Target, an SCP2 domain-containing protein from Myxococcota: MAAIELAPGADDNGLAIMLATLMAENVASHPARHRILDRLRGRVAIVAEDAEVSLTMEFRGGRVVLHHGIVGIPDLTIRGEAELIGDMSRMESVGPLPDPRGEVNRTMWRALREKRLRILGLPRALPLLLGMGEVLAVS

Starting binder, an 80-residue minibinder: DDDDDDEIKLIKEYLSFVAFMEVMFKEDGDDDLFKKAKKFKKTIKELIKDAKKKNGKDDLADALDKIVDESSDFFKEIFD

Co-folded model of the target and the binder:
Amino acid sequence: MAAIELAPGADDNGLAIMLATLMAENVASHPARHRILDRLRGRVAIVAEDAEVSLTMEFRGGRVVLHHGIVGIPDLTIRGEAELIGDMSRMESVGPLPDPRGEVNRTMWRALREKRLRILGLPRALPLLLGMGEVLAVS
Amino acid sequence: DDDDDDEIKLIKEYLSFVAFMEVMFKEDGDDDLFKKAKKFKKTIKELIKDAKKKNGKDDLADALDKIVDESSDFFKEIFD
């Protein structure tokens, strides 16, 4: 079952390939994450400013389609360095909370405070942000 | 009711995230944002408590909309 798909043109987008691969591996390793995918609907635009590449994750309730570039009107937009975007998979949680002691979490927080990472669409798109994070997280 | 459980889950997600921000601002020493996060955390807790008393689906949706609307400037200041 292809829960994670690359749209035409996205197979030339290295960041989209990396994120699709991570999500596919995470879902395969943690089958319960299909329930998270079932609840997620919306568009997440991801812009890696230093790499000059962008993509759109389109959550369709049980499926995710990754598009090259900004496709449609995003509910949530994440802008920053490609390394920070890739590090999202290594963020840690304690129960329902992000772990404030996590090394990666502190790095991401500092980047937010320094405006090297920006997240547009909050607070309305907070559930989409958190759910996407759960699907991306390796642990 | 499943719909009520889903809306309570969403409100609890907002509570959890605001509580996380409260901790981070306290550790940063940003007293103004720490106090704002603490205030929103208290407001969300009261909305959950009130929603449990009334058990109305419309009340929960209104509470969620209120949380989103009233915290919008706070979130934009931090993330945007």

The site combined a hydrophobic surface, including Pro98, Pro100, Trp109, Leu122, Pro123, Leu126 and Leu130, with the basic side chains of Arg106, Arg113 and Arg124. The binder met it mainly with helix 1, including positions 13 to 28, and helix 3, including 65 to 79. Below, residues numbered above 80 belong to the target and the rest to the binder.

All structures and outcomes here were computed predictions, and none was measured in a lab. The starting design was the first baseline.

## Variant 1

Changing phenylalanine 17 to leucine, methionine 24 to serine and aspartate 80 to glycine was predicted to make binding far less avid than the baseline's. Leu17 no longer reached target Leu130, Ser24 lost Pro100, and the terminal Gly80 only grazed Leu120. The smaller side chains probably left hydrophobic surface uncovered.

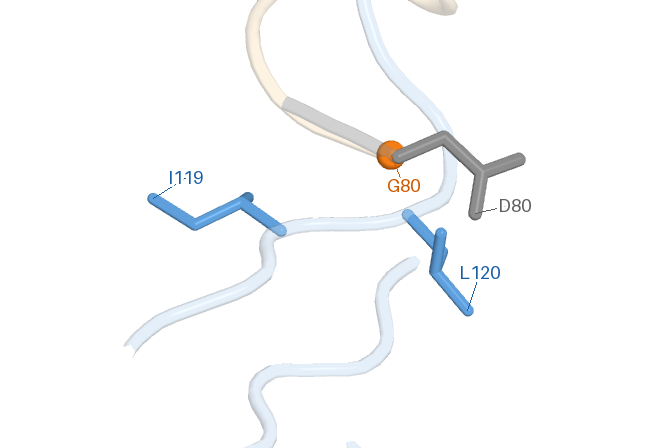
Aspartate 80 to glycine near target Ile119 and Leu120, with the old side chain gray, the new orange and target residues blue. In every panel, a dashed line is a polar contact in that particular model; the text counts only contacts that most of the models share.

## Variant 2

For tyrosine 14 to glutamate, methionine 24 to glutamine and glutamate 77 to aspartate, the computed outcome was a large loss. No reliable pose emerged. Tyr14 had packed against target Pro123, Leu126 and Pro127 and hydrogen-bonded to the backbone of Pro123 and Arg124, so a charge there may have been poorly accommodated.

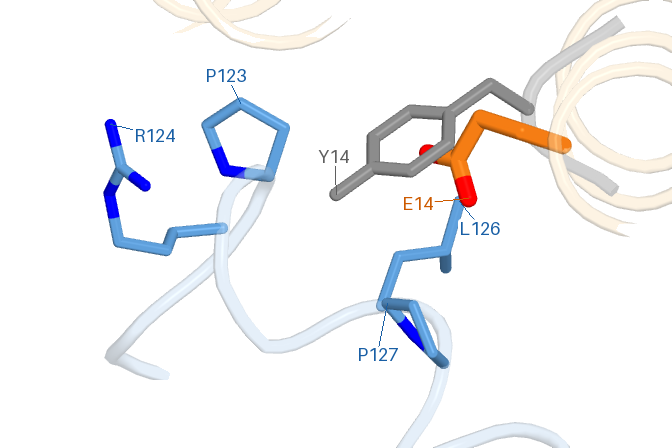
Tyrosine 14 to glutamate, overlaid on the earlier pose, with target Pro123, Arg124, Leu126 and Pro127.

## Variant 3

With phenylalanine 17 to aspartate, valine 68 to phenylalanine and aspartate 69 to glutamate, modelled binding weakened sharply. Asp17 gave up the packing on target Leu126 and Leu130, a greasy patch ill suited to a carboxylate. Phe68 kept valine's partners, but Glu69 lost the Arg124 salt bridge, and Tyr14 lost its backbone hydrogen bonds.

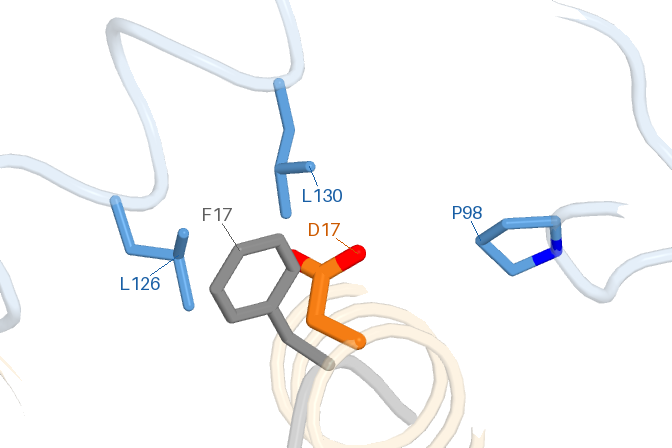
Phenylalanine 17 to aspartate, with target Pro98, Leu126 and Leu130.

## Variant 4

The variant with aspartate 28 to asparagine, phenylalanine 75 to isoleucine and glutamate 77 to proline was expected to bind less avidly than the baseline. Neutral Asn28 lost the salt bridge to target Arg113 and the hydrogen bond to Trp109, a plausible cost. Ile75 still packed on Leu122 and Pro123, and Pro77 kept the backbone bond to Lys115.

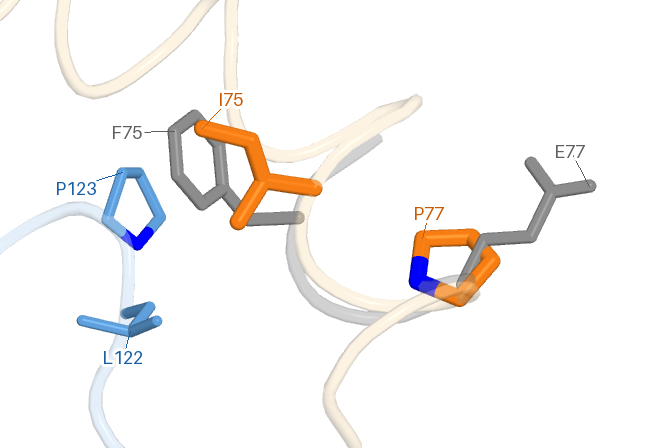
Phenylalanine 75 to isoleucine and glutamate 77 to proline, with target Leu122 and Pro123.

## Variant 5

Tyrosine 14 to leucine, phenylalanine 25 to methionine and phenylalanine 79 to leucine gave a large predicted loss. Lacking a hydroxyl, Leu14 made no hydrogen bonds to the target backbone. Met25 lost Arg113, while Leu79 held its backbone bond to Ile119 but stopped packing on Ile119 and Leu122.

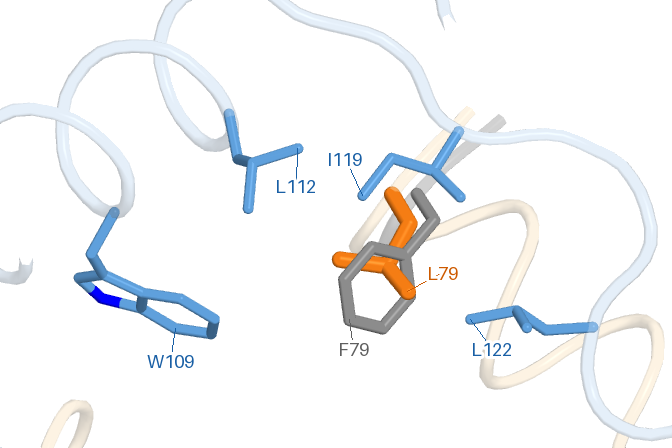
Phenylalanine 79 to leucine, with target Trp109, Leu112, Ile119 and Leu122.

## Variant 6

Once phenylalanine 17 to tyrosine, aspartate 28 to phenylalanine and phenylalanine 75 to methionine were introduced, computed binding fell steeply. Tyr17 and Met75 kept the old packing partners. Phe28 lay against target Trp109 and nearby arginines but gave up aspartate's polar bonds, and the Asp69 bridge to Arg124 disappeared. Added packing apparently could not compensate.

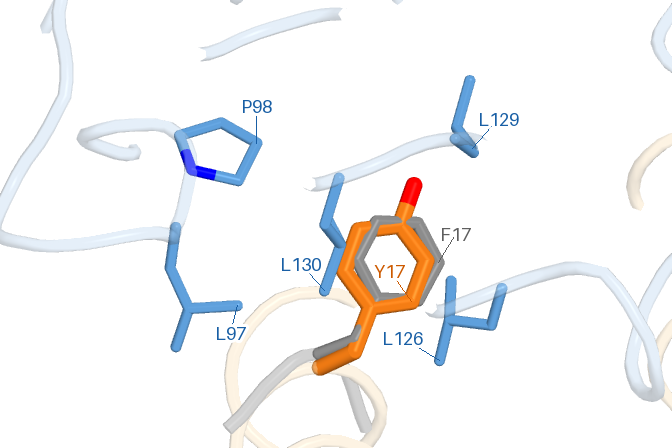
Phenylalanine 17 to tyrosine, with target Leu97, Pro98, Leu126 and Leu130.

## Variant 7

Alanine 19 to leucine, glutamate 27 to tyrosine and aspartate 65 to tyrosine were predicted to leave binding less avid than the baseline's. Tyr27 traded a salt bridge with target Arg106 for packing on Pro100 and Arg106. Leu19 remained peripheral, and Tyr65 found no steady partner. Removing acids beside arginines may have been the cost.

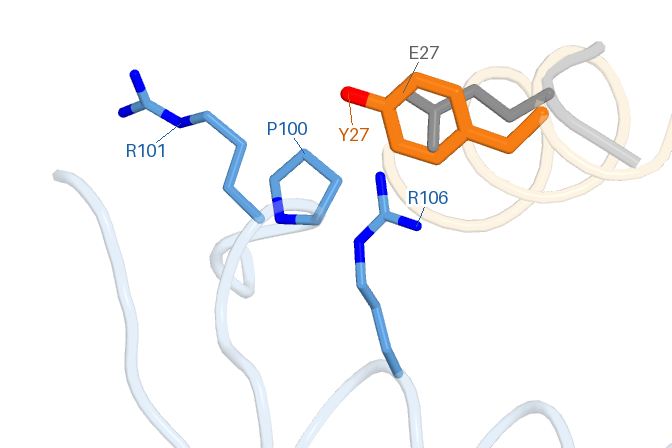
Glutamate 27 to tyrosine, with target Pro100, Arg101 and Arg106.

## Variant 8

The modelled outcome of phenylalanine 17 to tryptophan, lysine 76 to valine and phenylalanine 79 to tryptophan was a large loss. Both tryptophans kept the old packing partners, and Val76 lost only a glancing contact. However, the backbone bonds from positions 77 and 79 to target Lys115 and Ile119 vanished, suggesting that extra bulk displaced the binder's tail.

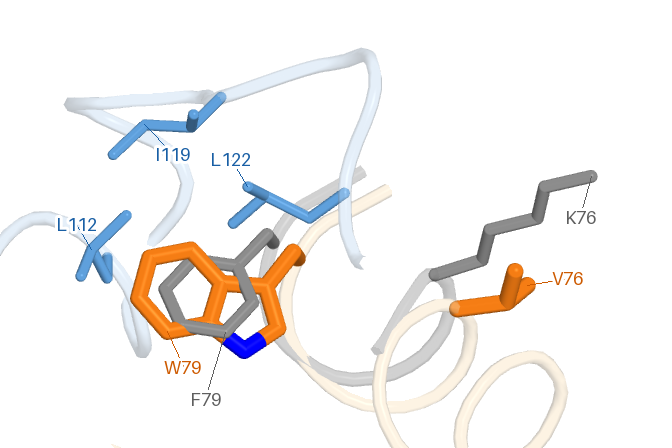
Phenylalanine 79 to tryptophan and lysine 76 to valine, with target Leu112, Ile119 and Leu122.

## Variant 9

With phenylalanine 17 to leucine, valine 68 to methionine and phenylalanine 79 to glutamate, binding was expected to weaken greatly. Leu17 again fell short of target Leu130, while Met68 kept valine's partners. Glu79 hydrogen-bonded to the backbone of Gly121 and Leu122, probably a poor exchange for phenylalanine's hydrophobic packing and backbone bond to Ile119.

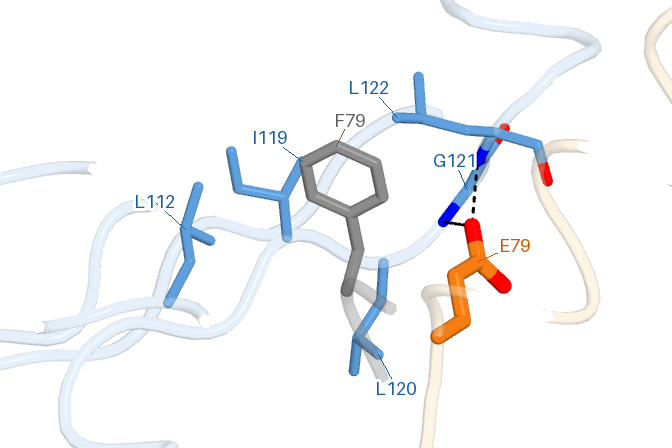
Phenylalanine 79 to glutamate, with target Leu112, Ile119, Gly121 and Leu122.

## Variant 10

The variant with aspartate 4 to isoleucine, valine 68 to isoleucine and serine 72 to aspartate was predicted to bind more avidly, and became the baseline. Ile68 packed on target Pro123 and Arg124 as valine had, perhaps more snugly. Position 4 stayed off the interface and 72 at its edge, so the contacts did not clearly explain the gain.

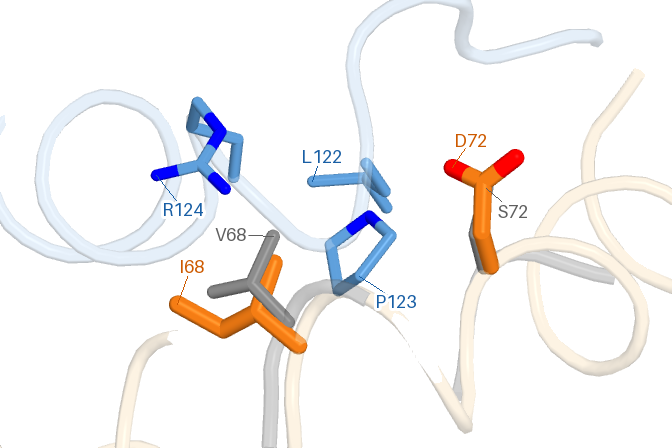
Valine 68 to isoleucine and serine 72 to aspartate, with target Leu122, Pro123 and Arg124.

## Variant 11

Against the new baseline, the computed outcome of phenylalanine 17 to histidine, aspartate 28 to glutamate and aspartate 65 to glutamate was a loss. Glu28 and Glu65 preserved the salt bridges to target Arg113 and Arg124, respectively. The smaller, more polar His17 kept Leu126 but lost Pro98 and Leu130, making it the likeliest cause.

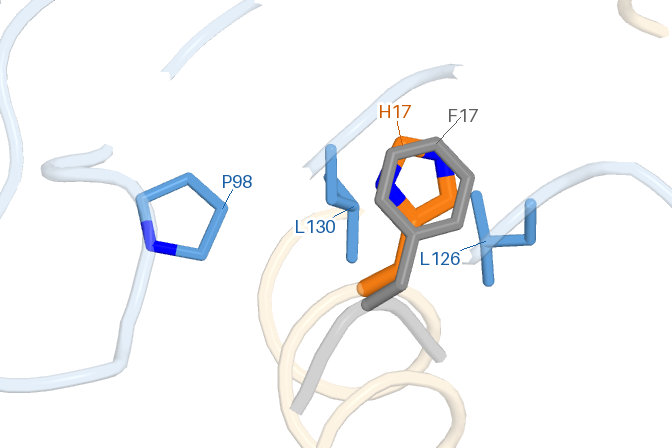
Phenylalanine 17 to histidine, with target Pro98, Leu126 and Leu130.

## Variant 12

When phenylalanine 25 to glutamine, aspartate 28 to tryptophan and phenylalanine 79 to valine were introduced, predicted binding dropped sharply. The binder could not be placed with confidence. The changes removed a hydrophobic partner of target Trp109, an acid facing Arg113 and the ring against Leu112, Ile119 and Leu122, any of which could have mattered.

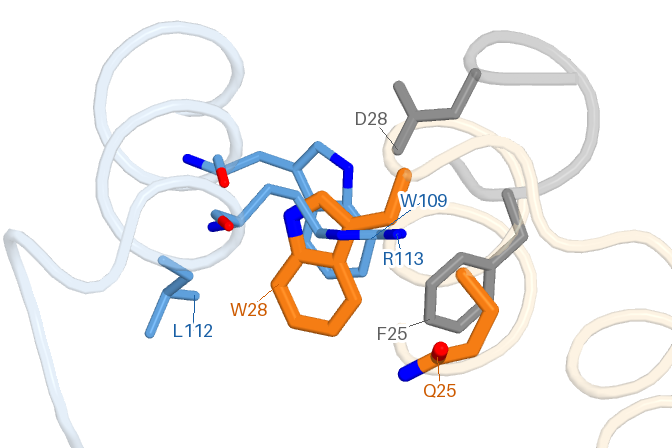
Aspartate 28 to tryptophan and phenylalanine 25 to glutamine, overlaid on the earlier pose, with target Trp109, Leu112 and Arg113.

## Variant 13

Phenylalanine 20 to tyrosine, methionine 21 to isoleucine and lysine 76 to proline were expected to make binding far less avid. Tyr20 gained a hydrogen bond to target Asn105 but left Trp109, which Ile21 still touched. Asp65 and Asp69 lost their bridges to Arg124, possibly because proline, lacking a backbone NH, disturbed helix 3.

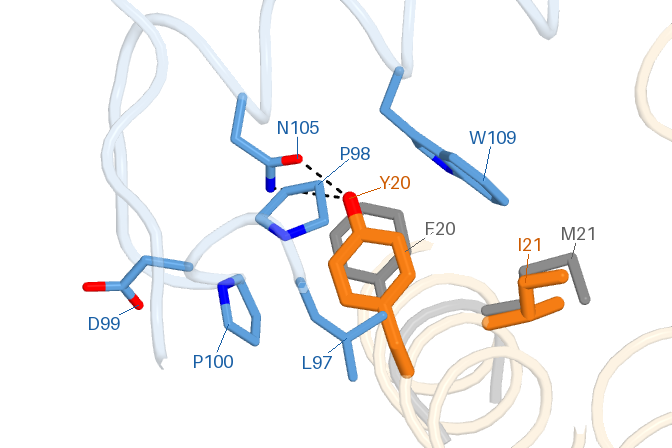
Phenylalanine 20 to tyrosine and methionine 21 to isoleucine, with target Pro98, Pro100, Asn105 and Trp109.

## Variant 14

For tyrosine 14 to histidine, serine 16 to asparagine and phenylalanine 75 to leucine, the modelled outcome was a large loss. Asn16 and Leu75 kept the earlier partners. His14 retained only target Leu126, apparently too short to reach the backbone as tyrosine had, and the Arg124 salt bridges also disappeared.

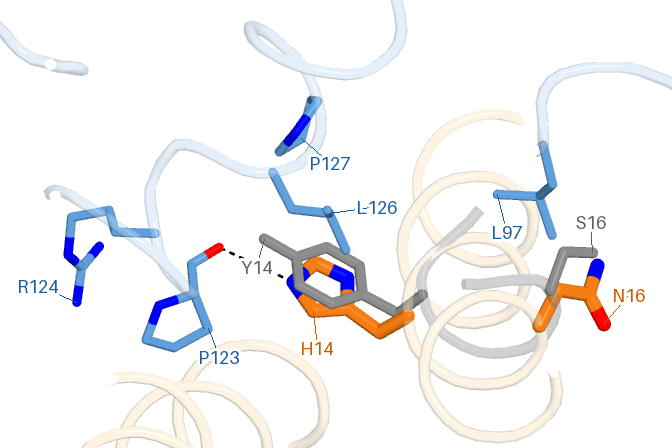
Tyrosine 14 to histidine and serine 16 to asparagine, with target Leu97, Pro123, Arg124 and Leu126.

## Variant 15

With serine 16 to glycine, phenylalanine 25 to leucine and aspartate 32 to lysine, predicted binding improved, and all were carried into the baseline. Gly16 drew back from target Leu97, Leu25 kept Trp109 but lost Arg113, and position 32 still had no steady partner. Ile78 newly packed on Trp109, but it had also done so in losing variants, so the gain remained unexplained.

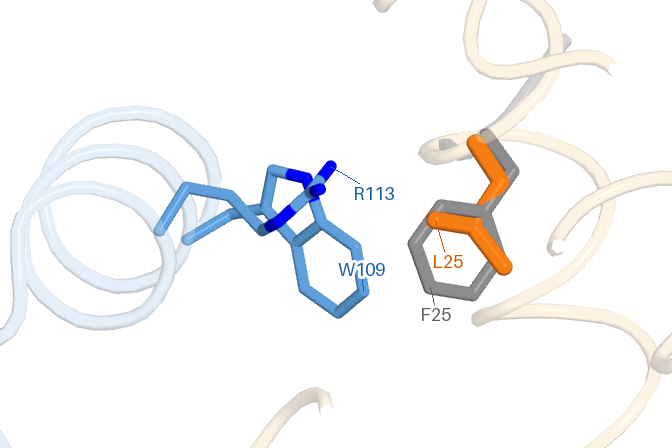
Phenylalanine 25 to leucine, with target Trp109 and Arg113.

## Variant 16

The variant with tyrosine 14 to phenylalanine, glutamate 27 to leucine and phenylalanine 75 to tryptophan was expected to bind far less avidly than this baseline. Phe14 lost the backbone hydrogen bonds and packed only on target Pro123, suggesting that the hydroxyl had helped seat the ring. Leu27 gave up the Arg106 salt bridge, while Trp75 kept phenylalanine's partners.

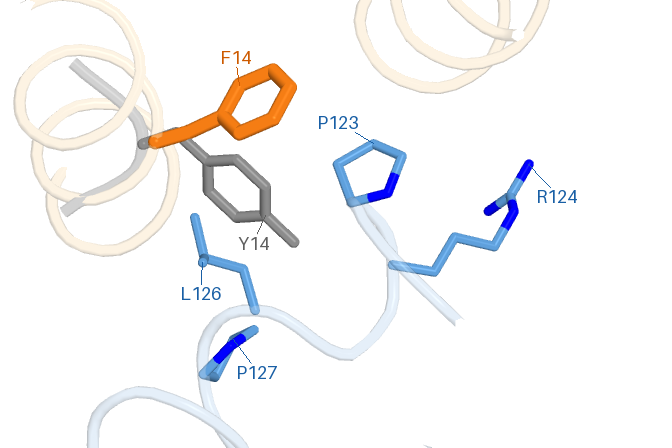
Tyrosine 14 to phenylalanine, with target Pro123, Arg124, Leu126 and Pro127.

## Variant 17

The computed outcome of glutamate 13 to valine, aspartate 28 to phenylalanine and isoleucine 78 to aspartate was a large loss. No dependable pose was found. Glu13 had packed on target Leu130 and Ile78 on Trp109. Placing a charge beside that tryptophan while removing the acid facing Arg113 plausibly mismatched both.

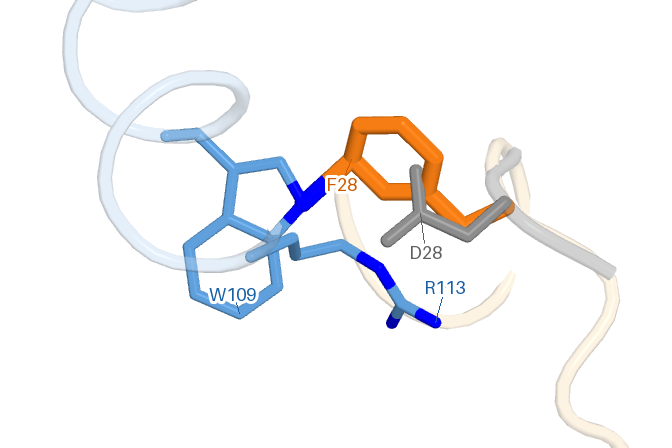
Aspartate 28 to phenylalanine, with target Trp109 and Arg113.

## Variant 18

With aspartate 28 to glutamate, aspartate 72 to asparagine and phenylalanine 75 to tyrosine, predicted binding stayed about the same, and the baseline was kept. Glu28 preserved the hydrogen bond to target Trp109 and the salt bridge to Arg113. Asn72 stayed marginal, and Tyr75 still packed on Leu122 and Pro123. Conserved chemistry probably accounted for the tolerance.

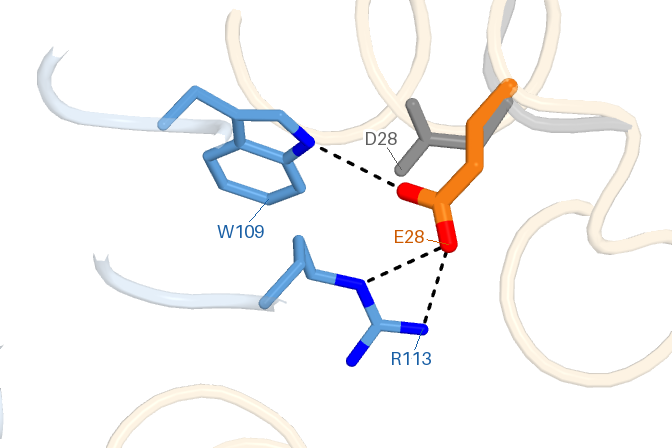
Aspartate 28 to glutamate, with target Trp109 and Arg113.

## Variant 19

Tyrosine 14 to valine, methionine 21 to phenylalanine and phenylalanine 75 to valine were predicted to make binding far less avid. Phe21 stayed on target Trp109, but Val14 only brushed Pro123 and Leu126, and Val75 lost steady contact. The tail's backbone bonds to Lys115 and Ile119 also went. Valine seemed too short to replace either ring.

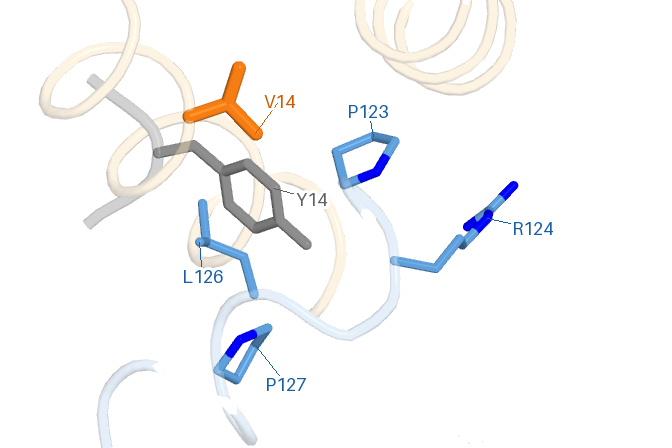
Tyrosine 14 to valine, with target Pro123, Arg124, Leu126 and Pro127.

## Final design and target preferences

Variant 15 was the best overall: DDDIDDEIKLIKEYLGFVAFMEVMLKEDGDDKLFKKAKKFKKTIKELIKDAKKKNGKDDLADALDKIIDESDDFFKEIFD

It carried Ile4, Gly16, Leu25, Lys32, Ile68 and Asp72. Its interface was modelled confidently, and its predicted binding was far better than the start's.

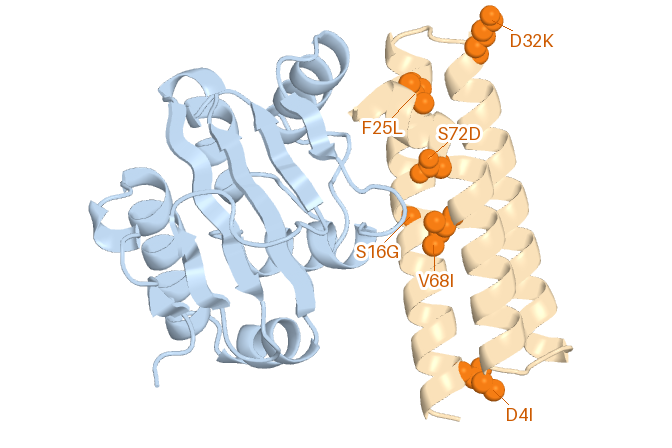
The final complex, with the target pale blue, the binder pale orange and side chains differing from the start as orange spheres.

Because changes came in groups, preferences at single positions remained inferences. The predictions favored tyrosine at binder position 14, pairing a packed ring with hydrogen bonds to the target backbone. They favored phenylalanine at 17, against Pro98, Leu126 and Leu130, and at 79, against Leu112, Ile119 and Leu122. Every variant replacing one of these did worse.

Phenylalanine or tyrosine suited position 75, and isoleucine suited 68. Hydrophobic residues at 20, 21, 24, 25 and 78 covered target Trp109. Around this core, the predictions favored acids facing arginines: Glu27 for Arg106, aspartate or glutamate at 28 with Asp30 for Arg113, and Asp65 and Asp69 for Arg124.

They argued against shrinking or charging the aromatic anchors, enlarging them to tryptophan, trading salt bridges for bulk, and disturbing the tail's backbone bonds to Lys115 and Ile119.